Design review of a minibinder against an Aeromonas veronii DUF2268 protein

The target was a DUF2268 domain-containing putative Zn-dependent protease from Aeromonas veronii, possibly a single domain of it.

Target sequence: MIITELPAVLAHEVHHIVQKKNKVEAETLAETLIFEGLACYFEQRFNGGTLPSLFKESHHHDWQSLLAEMTPHLSSKQFNFLDFFYCRDNRPFPKYAGYWVGFNLVANYLAKNGLNEIEVMGLPAEAYFN

Starting binder, 67 residues: SAFEKAKEELKKQFEGIGFTEKQYDFLADFLLKVSKNPDDAFEKAREAKEKLEKLGFNSESREYFLQ

The predicted pose of the binder on its target:
């Protein structure tokens, strides 16, 4: 299990490097959700469709309900990353909730439009919330 | 081919990480599609590995790395 996580985490970080070189912005909470969601989606594809182990806890939660709770903060550039993405002691959200919400926003959009993660490189974050 | 050269370089750079052959195929294909040329693809891969090593990745530090 630990060995299988290292390749997946590296793939996640490779995707971040590609996003940054394509000048993807991740300043607002909304943008950060998509930035991390794209990397998590890539990680799943890299690993043959297996859900990232990161979601061990958060996949039990309705991602749409979590998104609704995050919605007042989506345009903020002054959010605490750890409160949304690490969630110490499952507060204010379940552990790693932001990754889970972002992943589902991305997966939902790609499935709906019949697109893959390369085809949407550079798509503004706003697109994933409609 | 550029694809086979990319795979060979990735295998060299990521020796010991535990990638499967299919994972090398997937990563090489991705990097060539999003890169200007093969050398750019290798630089992206090296940069990601260096970031992981610099942060001291292990199961306890995963959350700090994934931001």
């Amino acid at each position: 299990m630990i060995i299988t996580e290292l390749p997946a985490v590296l793939a996640h970080e490779v995707h971040h490097i590609v996003q940054k070189k394509n000048k993807v912005e991740a300043e607002t909470l909304a943008e950060t959700l998509i930035f991390e969601g794209l990397a998590c989606y890539f990680e799943q594809r890299f690993n043959g469709g297996t859900l990232p182990s990161l979601f061990k806890e958060s996949h039990h939660h309705d991602w749409q309900s979590l998104l609704a709770e995050m919605t007042p903060h989506l345009s903020s550039k002054q959010f605490n990353f750890l409160d949304f993405f690490y969630c110490r002691d499952n507060r204010p959200f379940p552990k790693y909730a932001g990754y889970w919400v972002g992943f589902n926003l991305v997966a939902n959009y790609l499935a709906k439009n019949g697109l893959n993660e390369i085809e949407v490189m550079g798509l503004p974050a706003e697109a994933y919330f409609n | 081919s550029a694809f086979e050269k990319a795979k060979e370089e990735l295998k060299k750079q990521f020796e010991g990480i535990g990638f499967t052959e299919k994972q090398y195929d997937f990563l090489a294909d991705f990097l060539l599609k999003v890169s200007k040329n093969p050398d750019d693809a290798f630089e992206k891969a090296r940069e990601a590995k260096e970031k992981l090593e610099k942060l001291g990745f292990n199961s306890e530090s995963r959350e700090y790395f994934l931001q």

The starting design sat against a largely helical, nonpolar face of the target. Binder Phe14, Ile17 and Phe19 covered target Leu6, Pro7, Leu10 and Phe46. The binder's second helix laid Phe26, Leu27, Phe30 and Val34 over a patch that included target Val14, Val18, Phe42 and Ile118. Its third helix followed the target from Val9 to Lys21, and its tail reached target Glu5, Glu43 and Tyr86.

All structures and rankings here were predictions, and none was tested by experiment. Each design was compared with its parent, the best design up to that point.

Design 1. F30Q/F57L came out far behind in the prediction. Binder Phe30 had packed against target His15, Val18, Phe42, Ile118 and Met121, while Phe57 rested on target Leu6. The variant could not be placed reliably. A polar glutamine seemed a poor substitute for a ring in such hydrophobic surroundings, although the two changes were not separated.

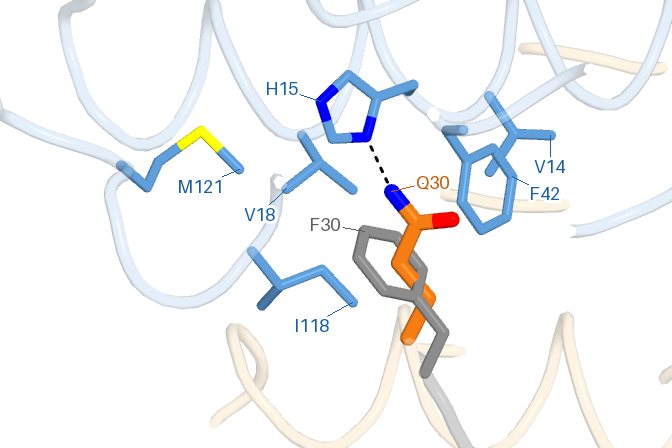
F30Q beside target Val14, His15, Val18, Phe42, Ile118 and Met121, with the old side chain gray, the new one orange and target residues blue. Throughout, dashed lines are the polar contacts of just the one model drawn; some don't hold up in repeat predictions, and the text doesn't count them.

Design 2. F30V/R62T ranked far lower, with no dependable pose. Valine kept binder position 30 nonpolar but lacked the ring's reach. Threonine removed the charge with which binder Arg62 had formed salt bridges to target Glu5 and Glu43, and the length that had covered target Val9. Either loss could have been responsible.

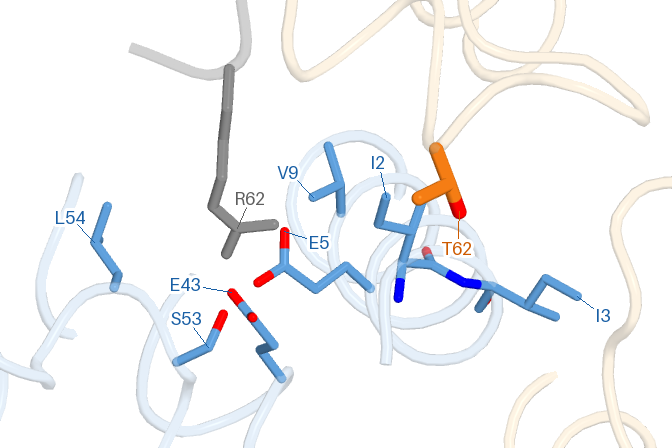
R62T laid onto the parent's pose, near target Glu5, Val9, Glu43 and Leu54.

Design 3. L52M came out ahead in the prediction and became the parent. In the binder's third helix, Leu52 had packed on target Val9 and Leu10. Methionine kept those contacts and reached target Leu6, while binder Leu31 gained contact with target Val14. The longer, more flexible chain probably fitted this aliphatic surface more closely.

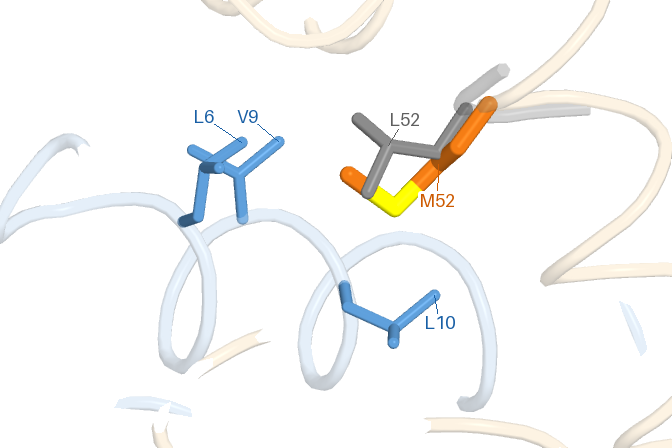
L52M with target Leu6, Val9 and Leu10.

Design 4. With N58I/L66I, the ranking fell far below the parent's. Both changes lay in the binder's tail. Position 58 had no lasting target contact as either residue, and position 66 touched target Tyr99 before and after. Binder Leu31 lost target Val14, but the contacts did little to explain so large a drop.

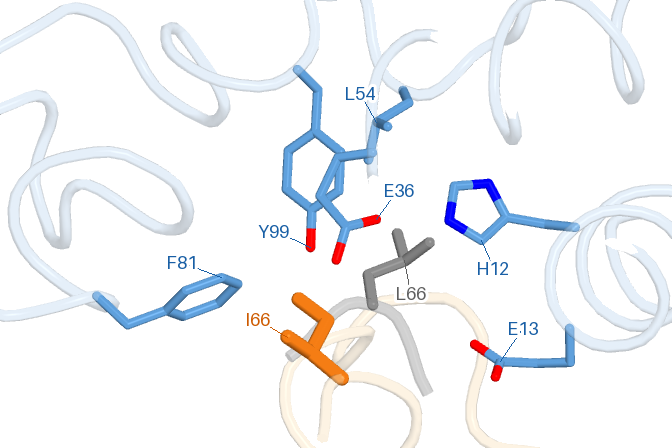
L66I with target residues including His12, Glu13, Phe81 and Tyr99.

Design 5. I17F/A48Q finished far behind. In the loop after the binder's first helix, Phe17 kept the contacts of Ile17 with target Leu6 and Leu10 but lost Pro7. Binder Ala48 had sat against target Glu13 and Val14, whereas glutamine only grazed Leu10 and Glu13. Binder Lys44 lost target Val18, and Glu47 lost target Ile17 and its salt bridge to Lys21. New contacts from binder Asp40 to target Lys21 and from Phe57 to target Val9 did not compensate. The added bulk may have displaced the third helix.

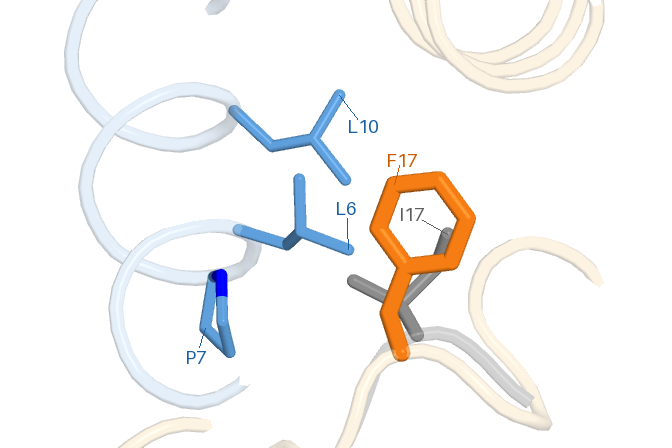
I17F with target Leu6, Pro7 and Leu10.

Design 6. K44F on its own ranked far lower. From the third helix, binder Lys44 had lain across target Ile17, Val18 and Lys21, and with phenylalanine no convincing complex emerged. Lysine can pack with its hydrocarbon stem while leaving its charged tip in water, an arrangement that a rigid ring presumably could not reproduce.

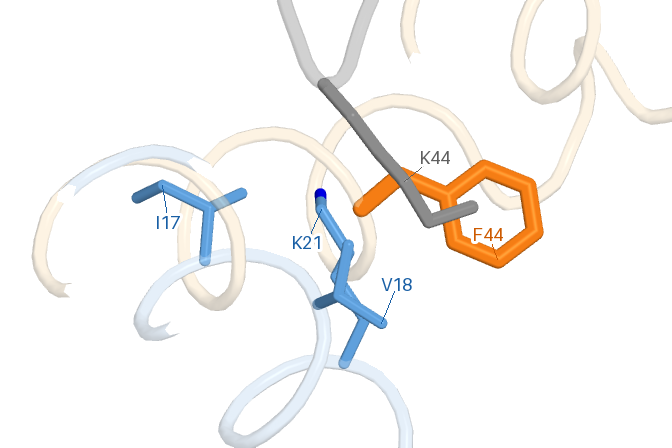
K44F laid onto the parent's pose, beside target Ile17, Val18 and Lys21.

Design 7. K51I/R62K came out behind in the prediction. Isoleucine at binder position 51 touched target Ile17 and removed a like charge near target Lys20, but gave up the salt bridge to target Glu13. Lys62 stayed positive yet only brushed target Glu5 and Tyr96, losing arginine's salt bridges and its packing on target Val9 and Leu54. Binder Tyr64 took over that packing, while Phe65 left target Val9 and Glu13. The lost charge pairs were a plausible cause, though neither change was tested alone.

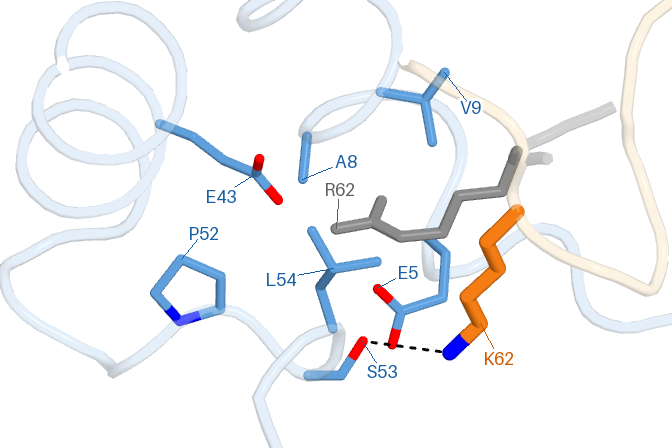
R62K with target residues including Glu5, Val9, Glu43 and Leu54.

Design 8. A48N/Q67Y ranked far below the parent, and its placement was uncertain. The binder's terminal Gln67 had hardly touched target Leu82, whereas Ala48 had packed on target Glu13 and Val14. As in design 5, a larger polar residue at position 48 may have been hard to accommodate, though the tyrosine could also have contributed.

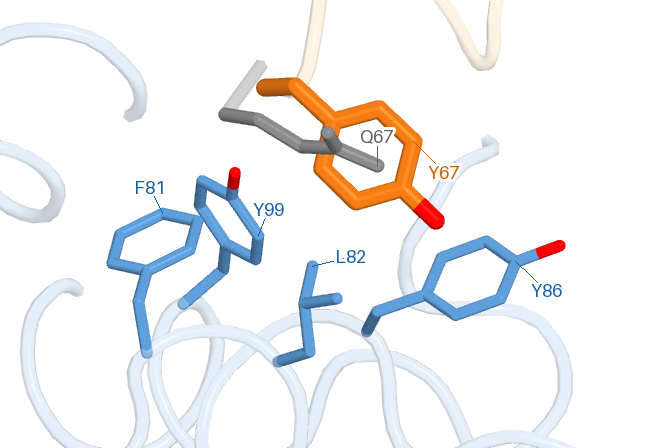
Q67Y with target Phe81, Leu82, Tyr86 and Tyr99.

Design 9. F14Y/S61D ranked higher and was carried forward. In the binder's first helix, tyrosine preserved the ring contact with target Leu10. In the tail, Ser61 had made no consistent contact, while Asp61 packed against target Tyr86. That addition may have helped, but the gain could not be assigned to one change.

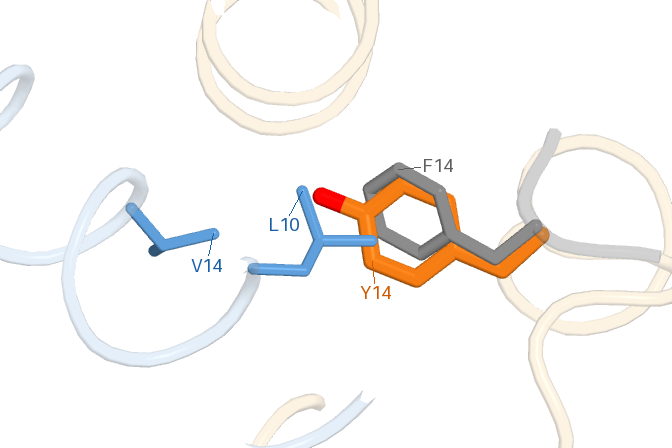
F14Y with target Leu10 and Val14.

Design 10. K44M/Q67N came out far behind, without a trustworthy pose. Binder Gln67 had no stable target contact in this parent, which pointed toward the loss of Lys44 from target Ile17, Val18 and Lys21. Methionine is similarly long and flexible, so lysine's charged tip may have mattered as well as its shape.

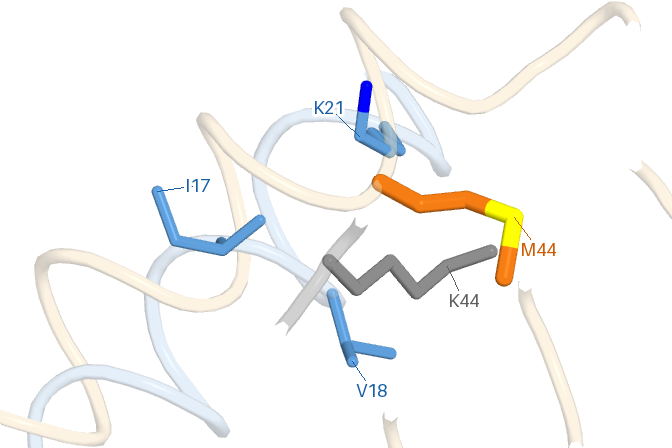
K44M laid onto the parent's pose, beside target Ile17, Val18 and Lys21.

Design 11. The single change L27W ranked far lower. In the second helix, binder Leu27 had packed against target Val14 and Phe42, and the tryptophan variant found no reliable placement. The large indole probably needed more room than this site offered.

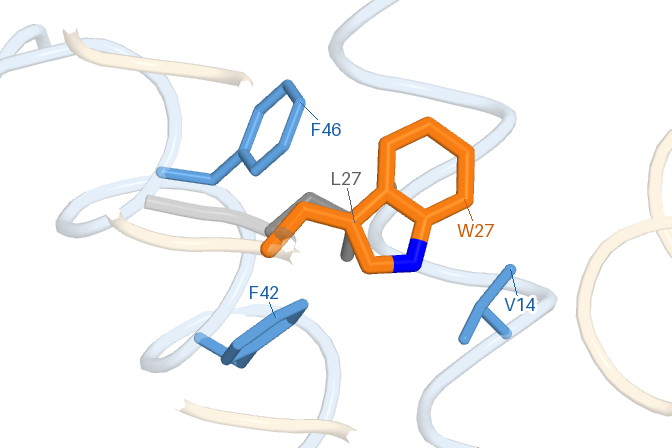
L27W with target Val14, Phe42 and Phe46.

Design 12. L31I/F65N left the binder far behind its parent, with no well-defined pose. Binder Leu31 had touched target Val14, and Phe65 had covered target Val9. Isoleucine branches closer to the helix backbone, and asparagine offers little nonpolar surface, so either change might have spoiled the packing.

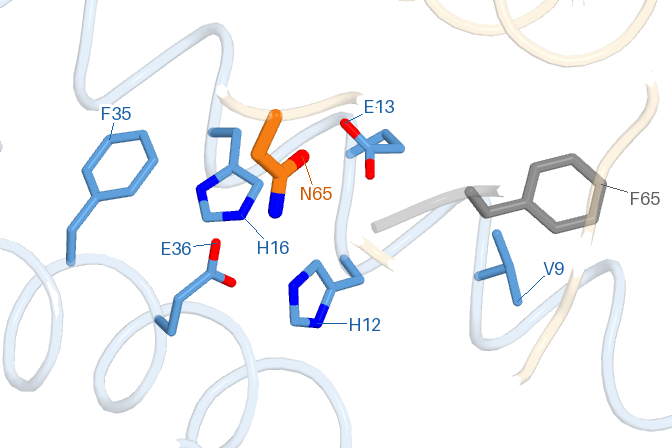
F65N laid onto the parent's pose, near target residues including Val9, His12, Glu13 and His16.

Design 13. A48Q/E63D ranked far lower and gave no credible complex. Binder Glu63 had packed on and hydrogen-bonded to target Tyr86, which the shorter aspartate might not reach. Glutamine again replaced the small binder Ala48 facing target Glu13 and Val14. Crowding there would fit designs 5 and 8, although each had a second change.

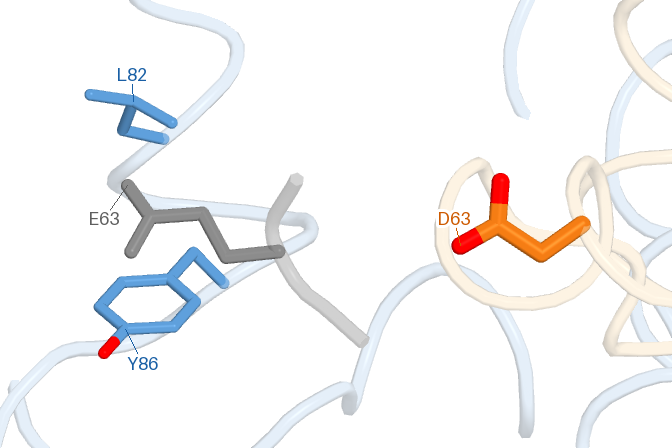
E63D with target Leu82 and Tyr86.

Design 14. E47L/F57A came out ahead and became the parent. Leucine at binder position 47 kept the packing on target Ile17 but gave up the salt bridge to target Lys21. Binder Phe57 had touched target Glu5 and Leu6, whereas alanine scarcely reached Leu6. Leucine may have been a better partner for the nonpolar Ile17, but the contacts alone did not account for the gain.

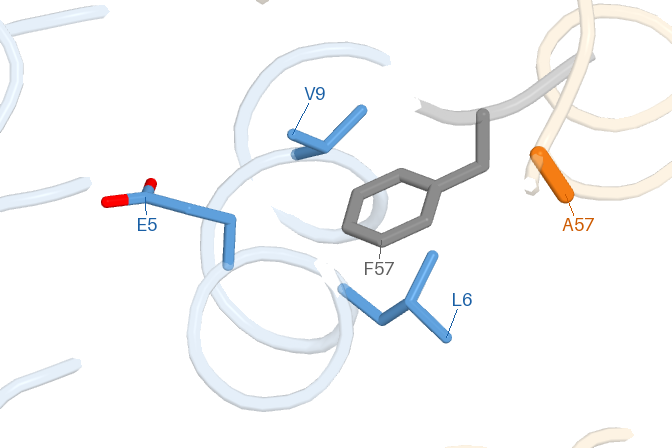
F57A with target Glu5, Leu6 and Val9.

Design 15. A57Y came out about level in the prediction, so the parent kept Ala57. The tyrosine packed on target Leu6 and Val9, where alanine had only skimmed Leu6. Extra contact from this binder loop position apparently added little.

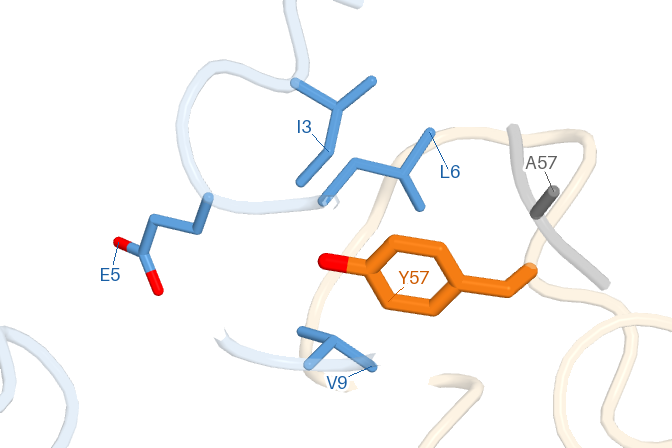
A57Y with target Ile3, Glu5, Leu6 and Val9.

Design 16. F30T/L47E ranked far below the parent, and no pose could be trusted. Binder Phe30 had packed against target His15, Val18, Phe42 and Ile118, and Leu47 against target Ile17. Earlier parents had docked well with Glu47, so the loss of the ring was the likelier cause, consistent with designs 1 and 2.

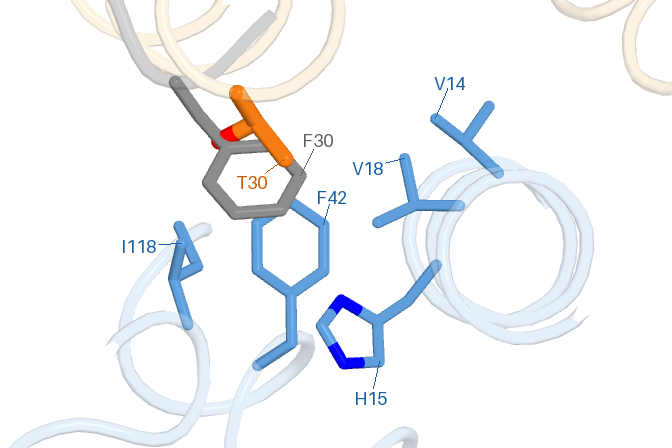
F30T with target Val14, His15, Val18, Phe42 and Ile118.

Design 17. K44F/N58T finished far behind in the prediction. Binder Phe44 touched target Ile17 but lost lysine's contacts with target Val18 and Lys21. Position 58 made no persistent contact before or after. Together with design 6, this suggested that the ring at position 44 was the problem.

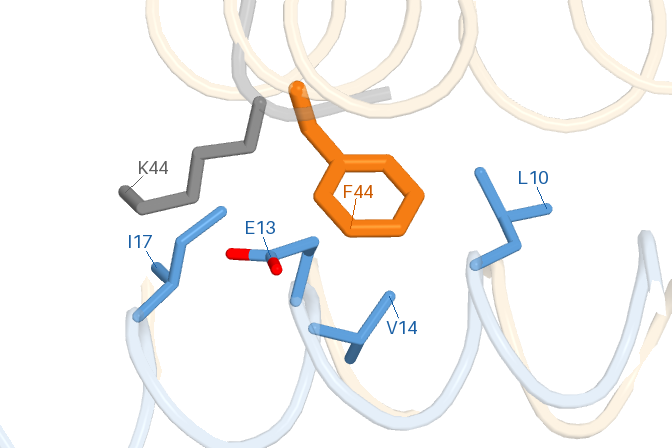
K44F with the parent laid onto the new pose, beside target Leu10, Glu13, Val14 and Ile17.

The best design overall was design 14, which carried F14Y/E47L/L52M/F57A/S61D. It ranked far higher than the start and had a confidently predicted interface, although the Asp61 contact seen in design 9 was not among its final contacts.

Final binder: SAFEKAKEELKKQYEGIGFTEKQYDFLADFLLKVSKNPDDAFEKARLAKEKMEKLGANSEDREYFLQ

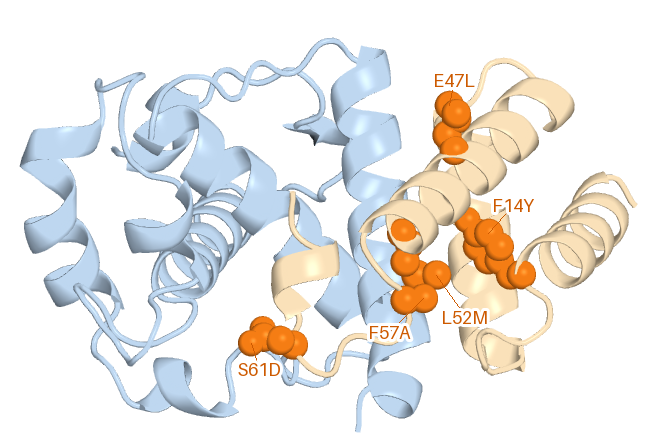
The final complex, with the target pale blue, the binder pale orange and side chains that differ from the start as orange spheres.

The predictions favored well-fitted nonpolar side chains along the target's helical face. On the binder, that meant Phe30 against target His15, Val18, Phe42 and Ile118, the moderately sized Leu27 against target Val14 and Phe42, and the flexible Met52 across target Leu6, Val9 and Leu10. The small Ala48 suited the approach to target Glu13 and Val14, and Leu47 was compatible with target Ile17. Binder Phe19, Gln23, Phe26 and Val34 also held the modelled interface but were never varied.

Around that core, the predictions favored keeping binder Lys44 across target Ile17, Val18 and Lys21, Lys51 paired with target Glu13, and Arg62 bridging target Glu5 and Glu43. They argued against tryptophan at binder position 27 and a nonpolar replacement at 44. Smaller residues at 30, larger polar ones at 48 and the loss of Arg62 also looked best avoided, though that evidence came only from paired changes. Position 57 accepted alanine or tyrosine about equally, so added bulk there brought no predicted benefit.